Student: Which surface of the target does this minibinder cover?

Tutor: It covers a strand edge and the neighbouring helix of an archaeal HTH bat-type domain-containing protein. All structures and binding effects here are predicted by a model, not measured in a laboratory.

Student: The target sequence is: MIEGDNMSNRLAELNLRYMQVEFSLETGVNLPGSALPEFFPMCEFITLHERTESGLICYLRLEFSHKDKLKGNYGAIKILEVISQTPNSALVKALAGGPVAMIFSRHEDAWWISPTYLNGNGMMMTIRGTTEGLRRIRTELSALVGNGFSVKLGSESLRSPEFIDLLPQKQRLVLDKAIEMGYYSRPRGCTQRDIAEAMNIKQATVSEHLQSAESKIIHSIGK

The 64-residue binder starts as: MSEPERRFREMQAKIDGFTVSVVNGSPVITYTLTEGVTDEDFDEVWRFIDDPAALEWMKEYLAQ

Predicted structure:
Amino acid sequence: MIEGDNMSNRLAELNLRYMQVEFSLETGVNLPGSALPEFFPMCEFITLHERTESGLICYLRLEFSHKDKLKGNYGAIKILEVISQTPNSALVKALAGGPVAMIFSRHEDAWWISPTYLNGNGMMMTIRGTTEGLRRIRTELSALVGNGFSVKLGSESLRSPEFIDLLPQKQRLVLDKAIEMGYYSRPRGCTQRDIAEAMNIKQATVSEHLQSAESKIIHSIGK
Amino acid sequence: MSEPERRFREMQAKIDGFTVSVVNGSPVITYTLTEGVTDEDFDEVWRFIDDPAALEWMKEYLAQ
């Protein structure tokens, strides 16, 4: 756990936010991505593989009329590997090297999450990050495409299942630890004090997070 | 005018298309980015989103 810490573990101690940005193809007309919908009516970000100096290596879901589109060369993306495909769609590993993707490749304090996609209506990006990271993204996007794009801000999920998060990150971590230690088992495998000691936080904090998490989960079941 | 309403109105006056909603119990602020939106405005939006008193005001505001 400690030695294997990654970006997500370090970021769990930060106040992470959500920002959603949307702009039309006309707003992005000078970007290489503006031509992509002619070949791929849907280009959807699935997950990041790695950041590079040339852009983001990521997994994309592409929709197309003919599989021959997968063999083309495109300014905004370079298809590196076709992972799976159907007659009209594919999951690919690709280098996203356009100016928008480069904004995200240069820094690790803000990143794409679902939903993030490009289609005939334009670009939709859902971004998680620190306030400082989101501010930088806003500024760099404005410098790149100008003003007038739509912004949505929130401290919790904004849309998709990954975006619609019923539990704040801290409450989720406490709840997961409680489950792991058998707190909800009969008989109980631990006390809240045991959880607090394992996580190096106050028992009152555990109590508040578990009560809030329990309320949210129970409320969601009754729908 | 309550303090959350004053803050809302100040931001609404500075920021084009400034609206609020509550999604799954959490505030969401939507706006159109213009040249006049400063880093201080951005930070104030986040402080507004994080304020429990502002959330309660937003629920009442949206119910009207």

What does changing the binder's phenylalanine 42 to tryptophan do?

Tutor: Phe42, in the binder's second helix, rests against target Met19, Leu134, Arg135, Arg138 and Leu153. Computed binding goes up, and this mutant becomes the reference, the design we build on and compare against. Trp42 keeps those partners and adds target Thr131. The larger ring probably fills the site better, although binder Asp39 and Val45 lose some packing.

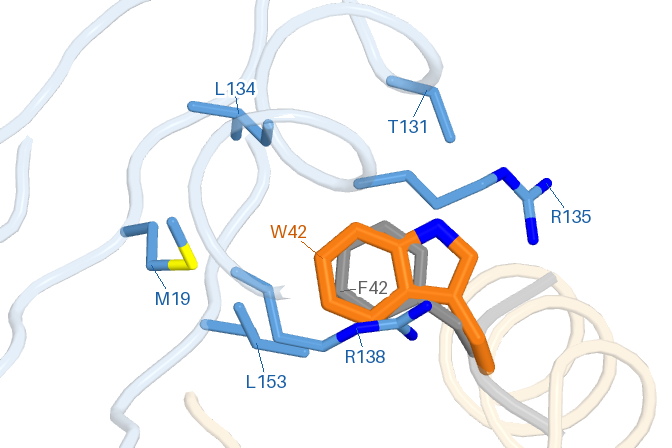
Phenylalanine 42 (gray) to tryptophan (orange), with target Met19, Thr131, Leu134, Arg135, Arg138 and Leu153 in blue. The close-ups each come from a single predicted structure, whose polar contacts are dashed; some don't hold up in repeat predictions, and the text doesn't count them.

Student: And valine 45 to isoleucine?

Tutor: Val45, on the same helix, only grazes target Leu153. The mutant ranks higher and becomes the reference. Ile45 also just brushes that leucine, so the contacts don't explain the gain.

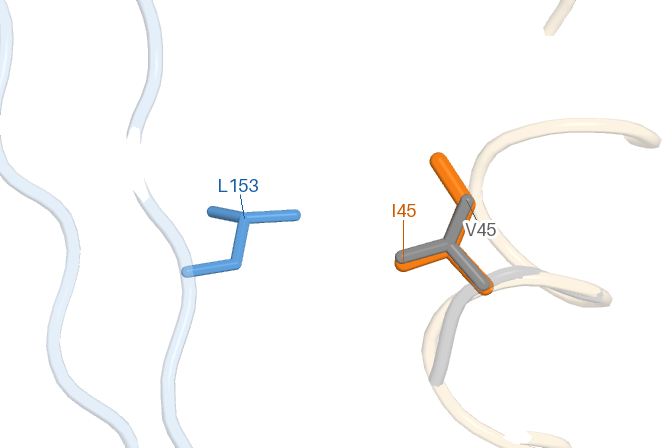
Valine 45 to isoleucine, beside target Leu153.

Student: What about glutamate 35 to valine?

Tutor: This loop residue hardly reaches target Asn147. Computed binding goes down, so Glu35 stays. Valine is equally peripheral, but binder Val28, Thr32 and Leu33 lose contacts while Thr30 gains, suggesting that the adjoining strand shifts.

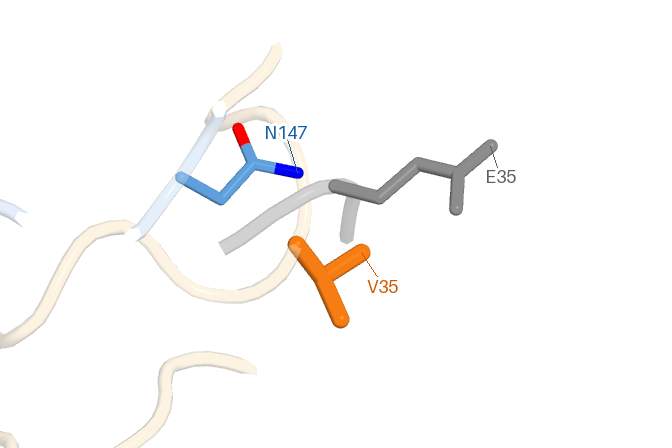
Glutamate 35 to valine, near target Asn147.

Student: How does threonine 30 to isoleucine fare?

Tutor: Thr30, in the binder's second strand, skims target Ser150, Val151 and Lys152. The substitution is expected to reduce affinity and is dropped. Ile30 settles against target Lys152 as binder Val28 loses that contact, so it may merely displace a useful neighbour.

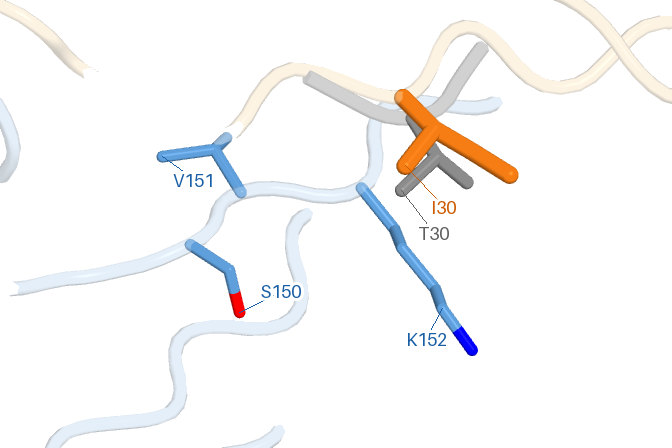
Threonine 30 to isoleucine, with target Ser150, Val151 and Lys152.

Student: Suppose we combine proline 27 to lysine, isoleucine 29 to glutamine and isoleucine 49 to threonine?

Tutor: Pro27 lightly touches target Leu153 through Ser155. Ile29 pairs its backbone with target Leu153, and Ile49 leans on Leu153 and Ser155. This mutant ranks far lower and is discarded. Gln29 keeps the pairing, and hydrogen bonds form from Lys27's backbone to target Ser155 and from Trp42 to target Thr131, but Thr49 loses Leu153. Removing hydrophobic side chains may be the cost, though no substitution can be singled out.

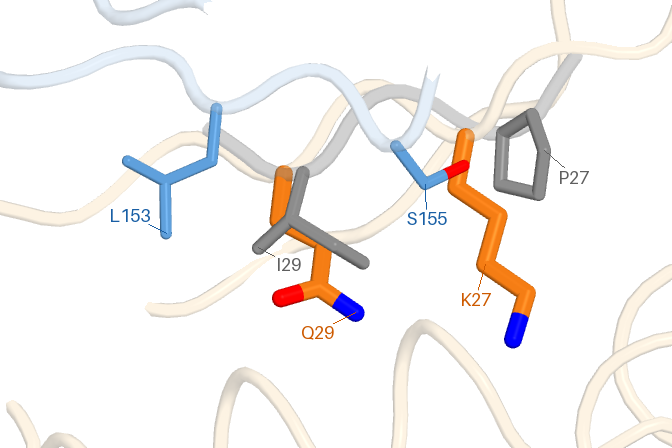
Isoleucine 29 to glutamine and proline 27 to lysine, with target Leu153 and Ser155.

Student: What of leucine 33 to glutamate, tryptophan 42 to phenylalanine and isoleucine 45 to phenylalanine together?

Tutor: Leu33, in the second strand, lies against target Arg138 and Phe149, with backbone hydrogen bonds to Gly148 and Phe149. Trp42 sits between the target's helix and strands, and Ile45 grazes target Leu153. The combination is expected to enhance affinity and becomes the reference.

Glu33 keeps leucine's contacts and adds a salt bridge to target Arg138. Phe45 presses on target Leu153, while Phe42 gives up target Thr131. Nearby, binder Val37's backbone bonds to Arg138, and binder Asp39 trades its salt bridge with target Arg135 for packing. Charge pairing and fuller coverage of Leu153 could both help, but their shares can't be separated.

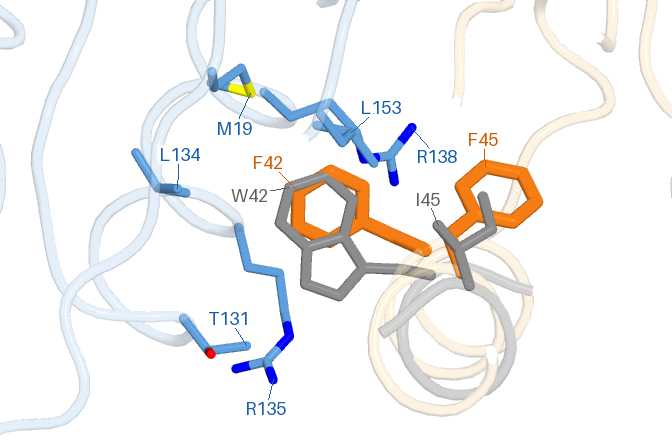
Tryptophan 42 and isoleucine 45, each to phenylalanine, with target Met19, Thr131, Leu134, Arg135, Arg138 and Leu153.

Student: What happens with aspartate 43 to tyrosine?

Tutor: Asp43, in the second helix, forms a salt bridge with target Arg135. Computed binding is about unchanged, so the reference stands. Tyr43 lies against target Thr131 and Arg135 and hydrogen-bonds to Glu132, while binder Asp39 takes over the bridge. Gains and losses seem to cancel.

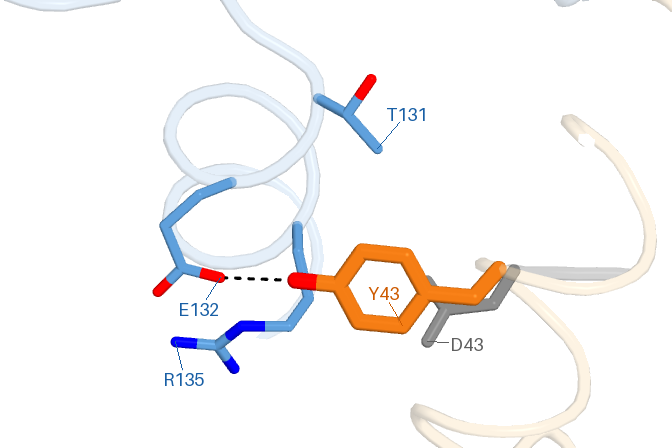
Aspartate 43 to tyrosine, with target Thr131, Glu132 and Arg135.

Student: And glutamate 33 to isoleucine?

Tutor: Glu33 holds target Arg138 by charge and Gly148 and Phe149 through its backbone. Computed binding goes down sharply, and glutamate stays. Ile33 has no stable contact with the target. Even the backbone bonds disappear, so the damage probably extends beyond the missing charge to how the strand sits.

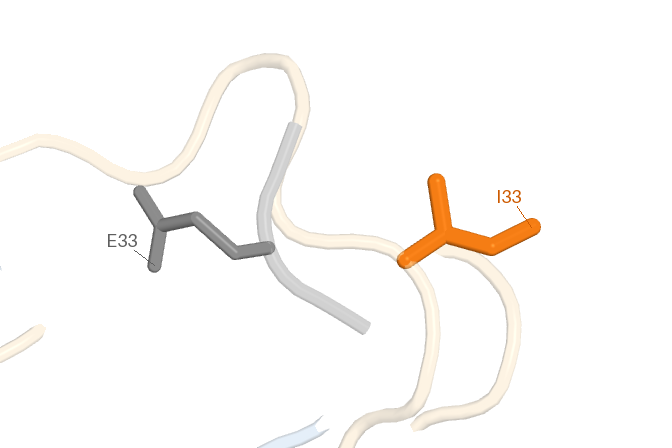
Glutamate 33 to isoleucine, with the old binder overlaid on the new pose.

Student: How about aspartate 43 to phenylalanine?

Tutor: This again removes aspartate's bridge to target Arg135. The mutant ranks about level and isn't kept. Phe43 rests on target Thr131 and Arg135, and binder Asp39 again picks up the bridge, which likely compensates.

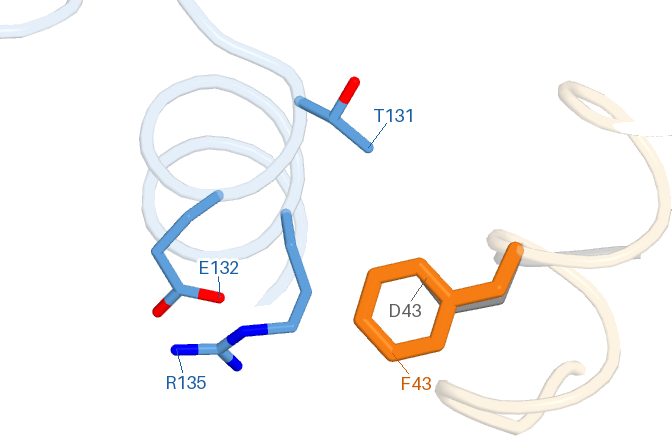
Aspartate 43 to phenylalanine, with target Thr131, Glu132 and Arg135.

Student: What does tyrosine 31 to arginine do?

Tutor: Tyr31, in the second strand, pairs its backbone with target Val151 and covers Val151 and Leu153. Arginine is expected to reduce affinity greatly, so tyrosine remains. The mutant can't be placed reliably, leaving its contacts unknown. A positive charge plausibly suits neither this hydrophobic patch nor nearby target Arg138.

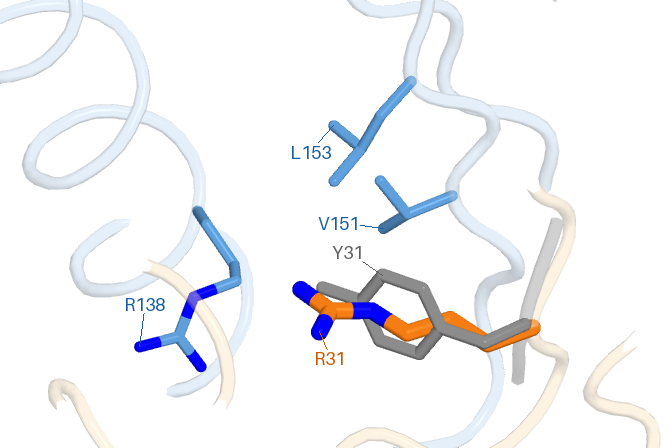
Tyrosine 31 to arginine, with target Arg138, Val151 and Leu153.

Student: And serine 26 to valine, threonine 32 to serine and isoleucine 49 to phenylalanine together?

Tutor: Ser26 skims target Ser155, Thr32 sits on target Gly148, and Ile49 on target Leu153. The mutant ranks far lower, leaving the reference in place. Val26 remains marginal, Ser32 loses Gly148, and Phe49 spreads across target Leu153, Gly154 and Ser155. Lost strand packing or crowding by the ring might be responsible, but the effects are entangled.

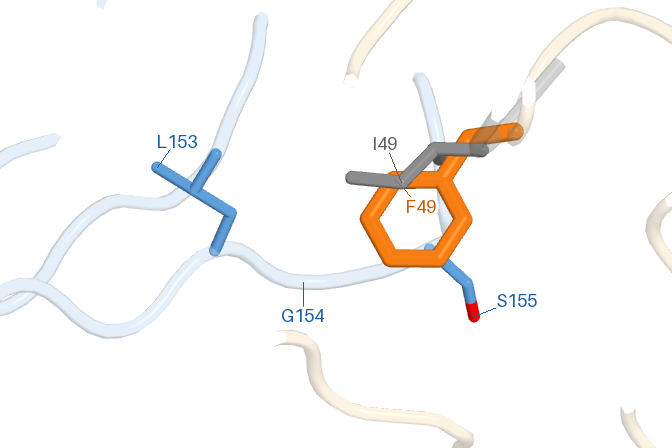
Isoleucine 49 to phenylalanine, with target Leu153, Gly154 and Ser155.

Student: What about glutamate 35 to leucine?

Tutor: In this reference, Glu35's backbone hydrogen-bonds to target Asn147. Expected affinity hardly moves, and Glu35 is retained. Leu35 preserves the bond and adds packing on Asn147, to no evident benefit. The loop may tolerate leucine better than valine, which branches closer to the backbone, though the references differ.

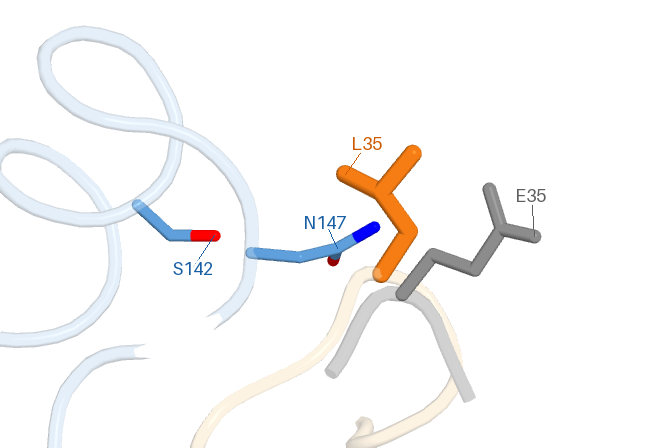
Glutamate 35 to leucine, with target Ser142 and Asn147.

Student: And aspartate 43 to glutamate?

Tutor: That lengthens the acid paired with target Arg135. Computed binding holds roughly steady, so Asp43 stays. Glu43 makes no lasting target contact, yet binder Asp39 bridges to Arg135, which may explain why all these replacements are tolerated.

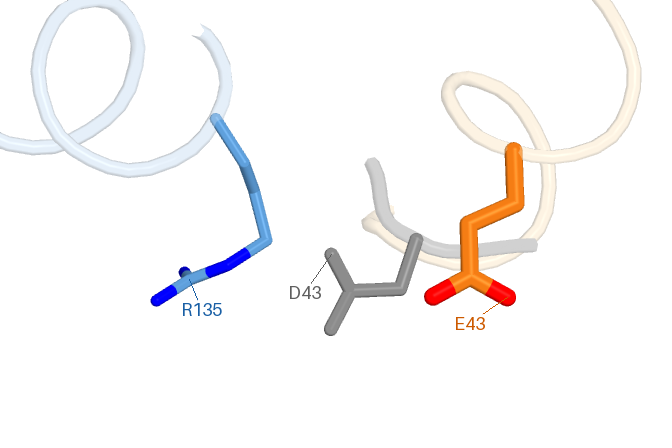
Aspartate 43 to glutamate, near target Arg135.

Student: How does tyrosine 31 to methionine compare?

Tutor: Tyr31 spans target Val151 and Leu153. With methionine the design ranks lower, so tyrosine is kept. Met31 retains the backbone bond and packing with Val151 but loses Leu153. Hydrophobic character alone seems insufficient without the ring's breadth.

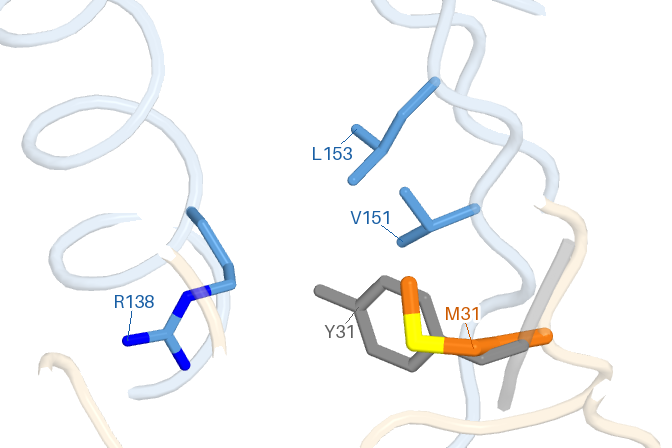
Tyrosine 31 to methionine, with target Arg138, Val151 and Leu153.

Student: What happens with glutamate 33 to arginine?

Tutor: Glu33 engages target Arg138, Gly148 and Phe149. Computed binding goes down, and the reference is unchanged. Arg33 finds no steady partner, probably because target Arg138 repels it. Binder Tyr31, Thr32 and Glu35 also lose contacts, although new ones, from Thr32 to target Ser150 and Thr34 to target Asn147, may soften the loss.

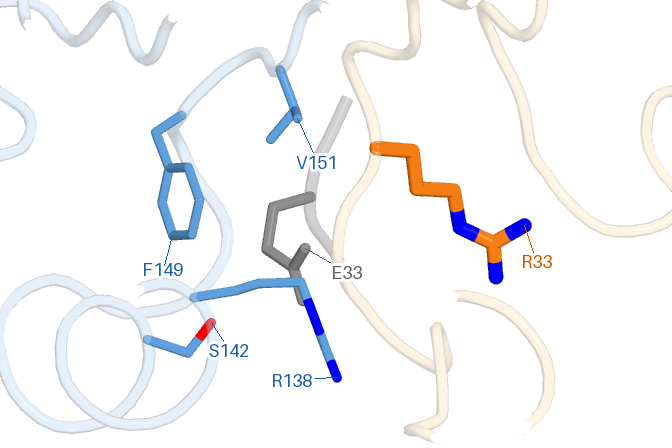
Glutamate 33 to arginine, with target Arg138, Ser142, Phe149 and Val151.

Student: Which design is best overall?

Tutor: The current reference: MSEPERRFREMQAKIDGFTVSVVNGSPVITYTETEGVTDEDFDEFWRFIDDPAALEWMKEYLAQ

It ranks far higher than the start, with a confidently predicted interface. Its net substitutions are leucine 33 to glutamate and valine 45 to phenylalanine.

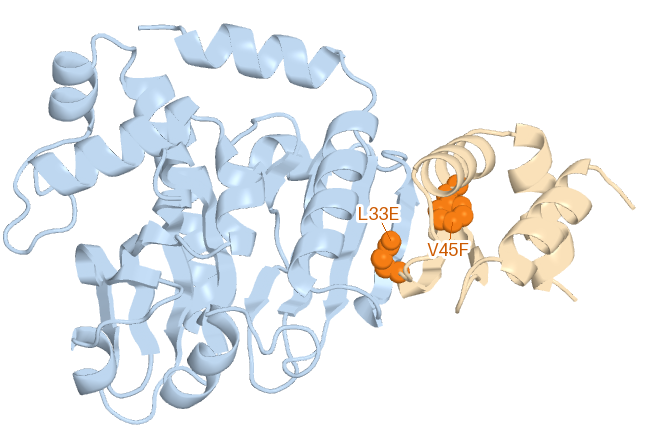
The final complex, with the target pale blue, the binder pale orange and side chains that differ from the start as orange spheres.

Student: So what does this target want from a binder?

Tutor: The predictions favor a strand whose backbone, at binder positions 29, 31 and 33, pairs with the target's edge. It should carry a broad ring at 31, over target Val151 and Leu153, and glutamate at 33, facing target Arg138.

On the binder's helix they favor hydrophobic side chains at 42, 45, 46 and 49 around target Leu153, with an aromatic ring at 42 and something larger than valine at 45. Binder Asp39 and Asp50 pair with target Arg138 and Arg17, though they, like Trp46, are never varied. Position 43 is tolerant.

The predictions argue against arginine or methionine at 31, isoleucine or arginine at 33, isoleucine at 30 and valine at 35. Extra contacts at the rim bring little expected affinity, so keep the strand paired and target Leu153 covered.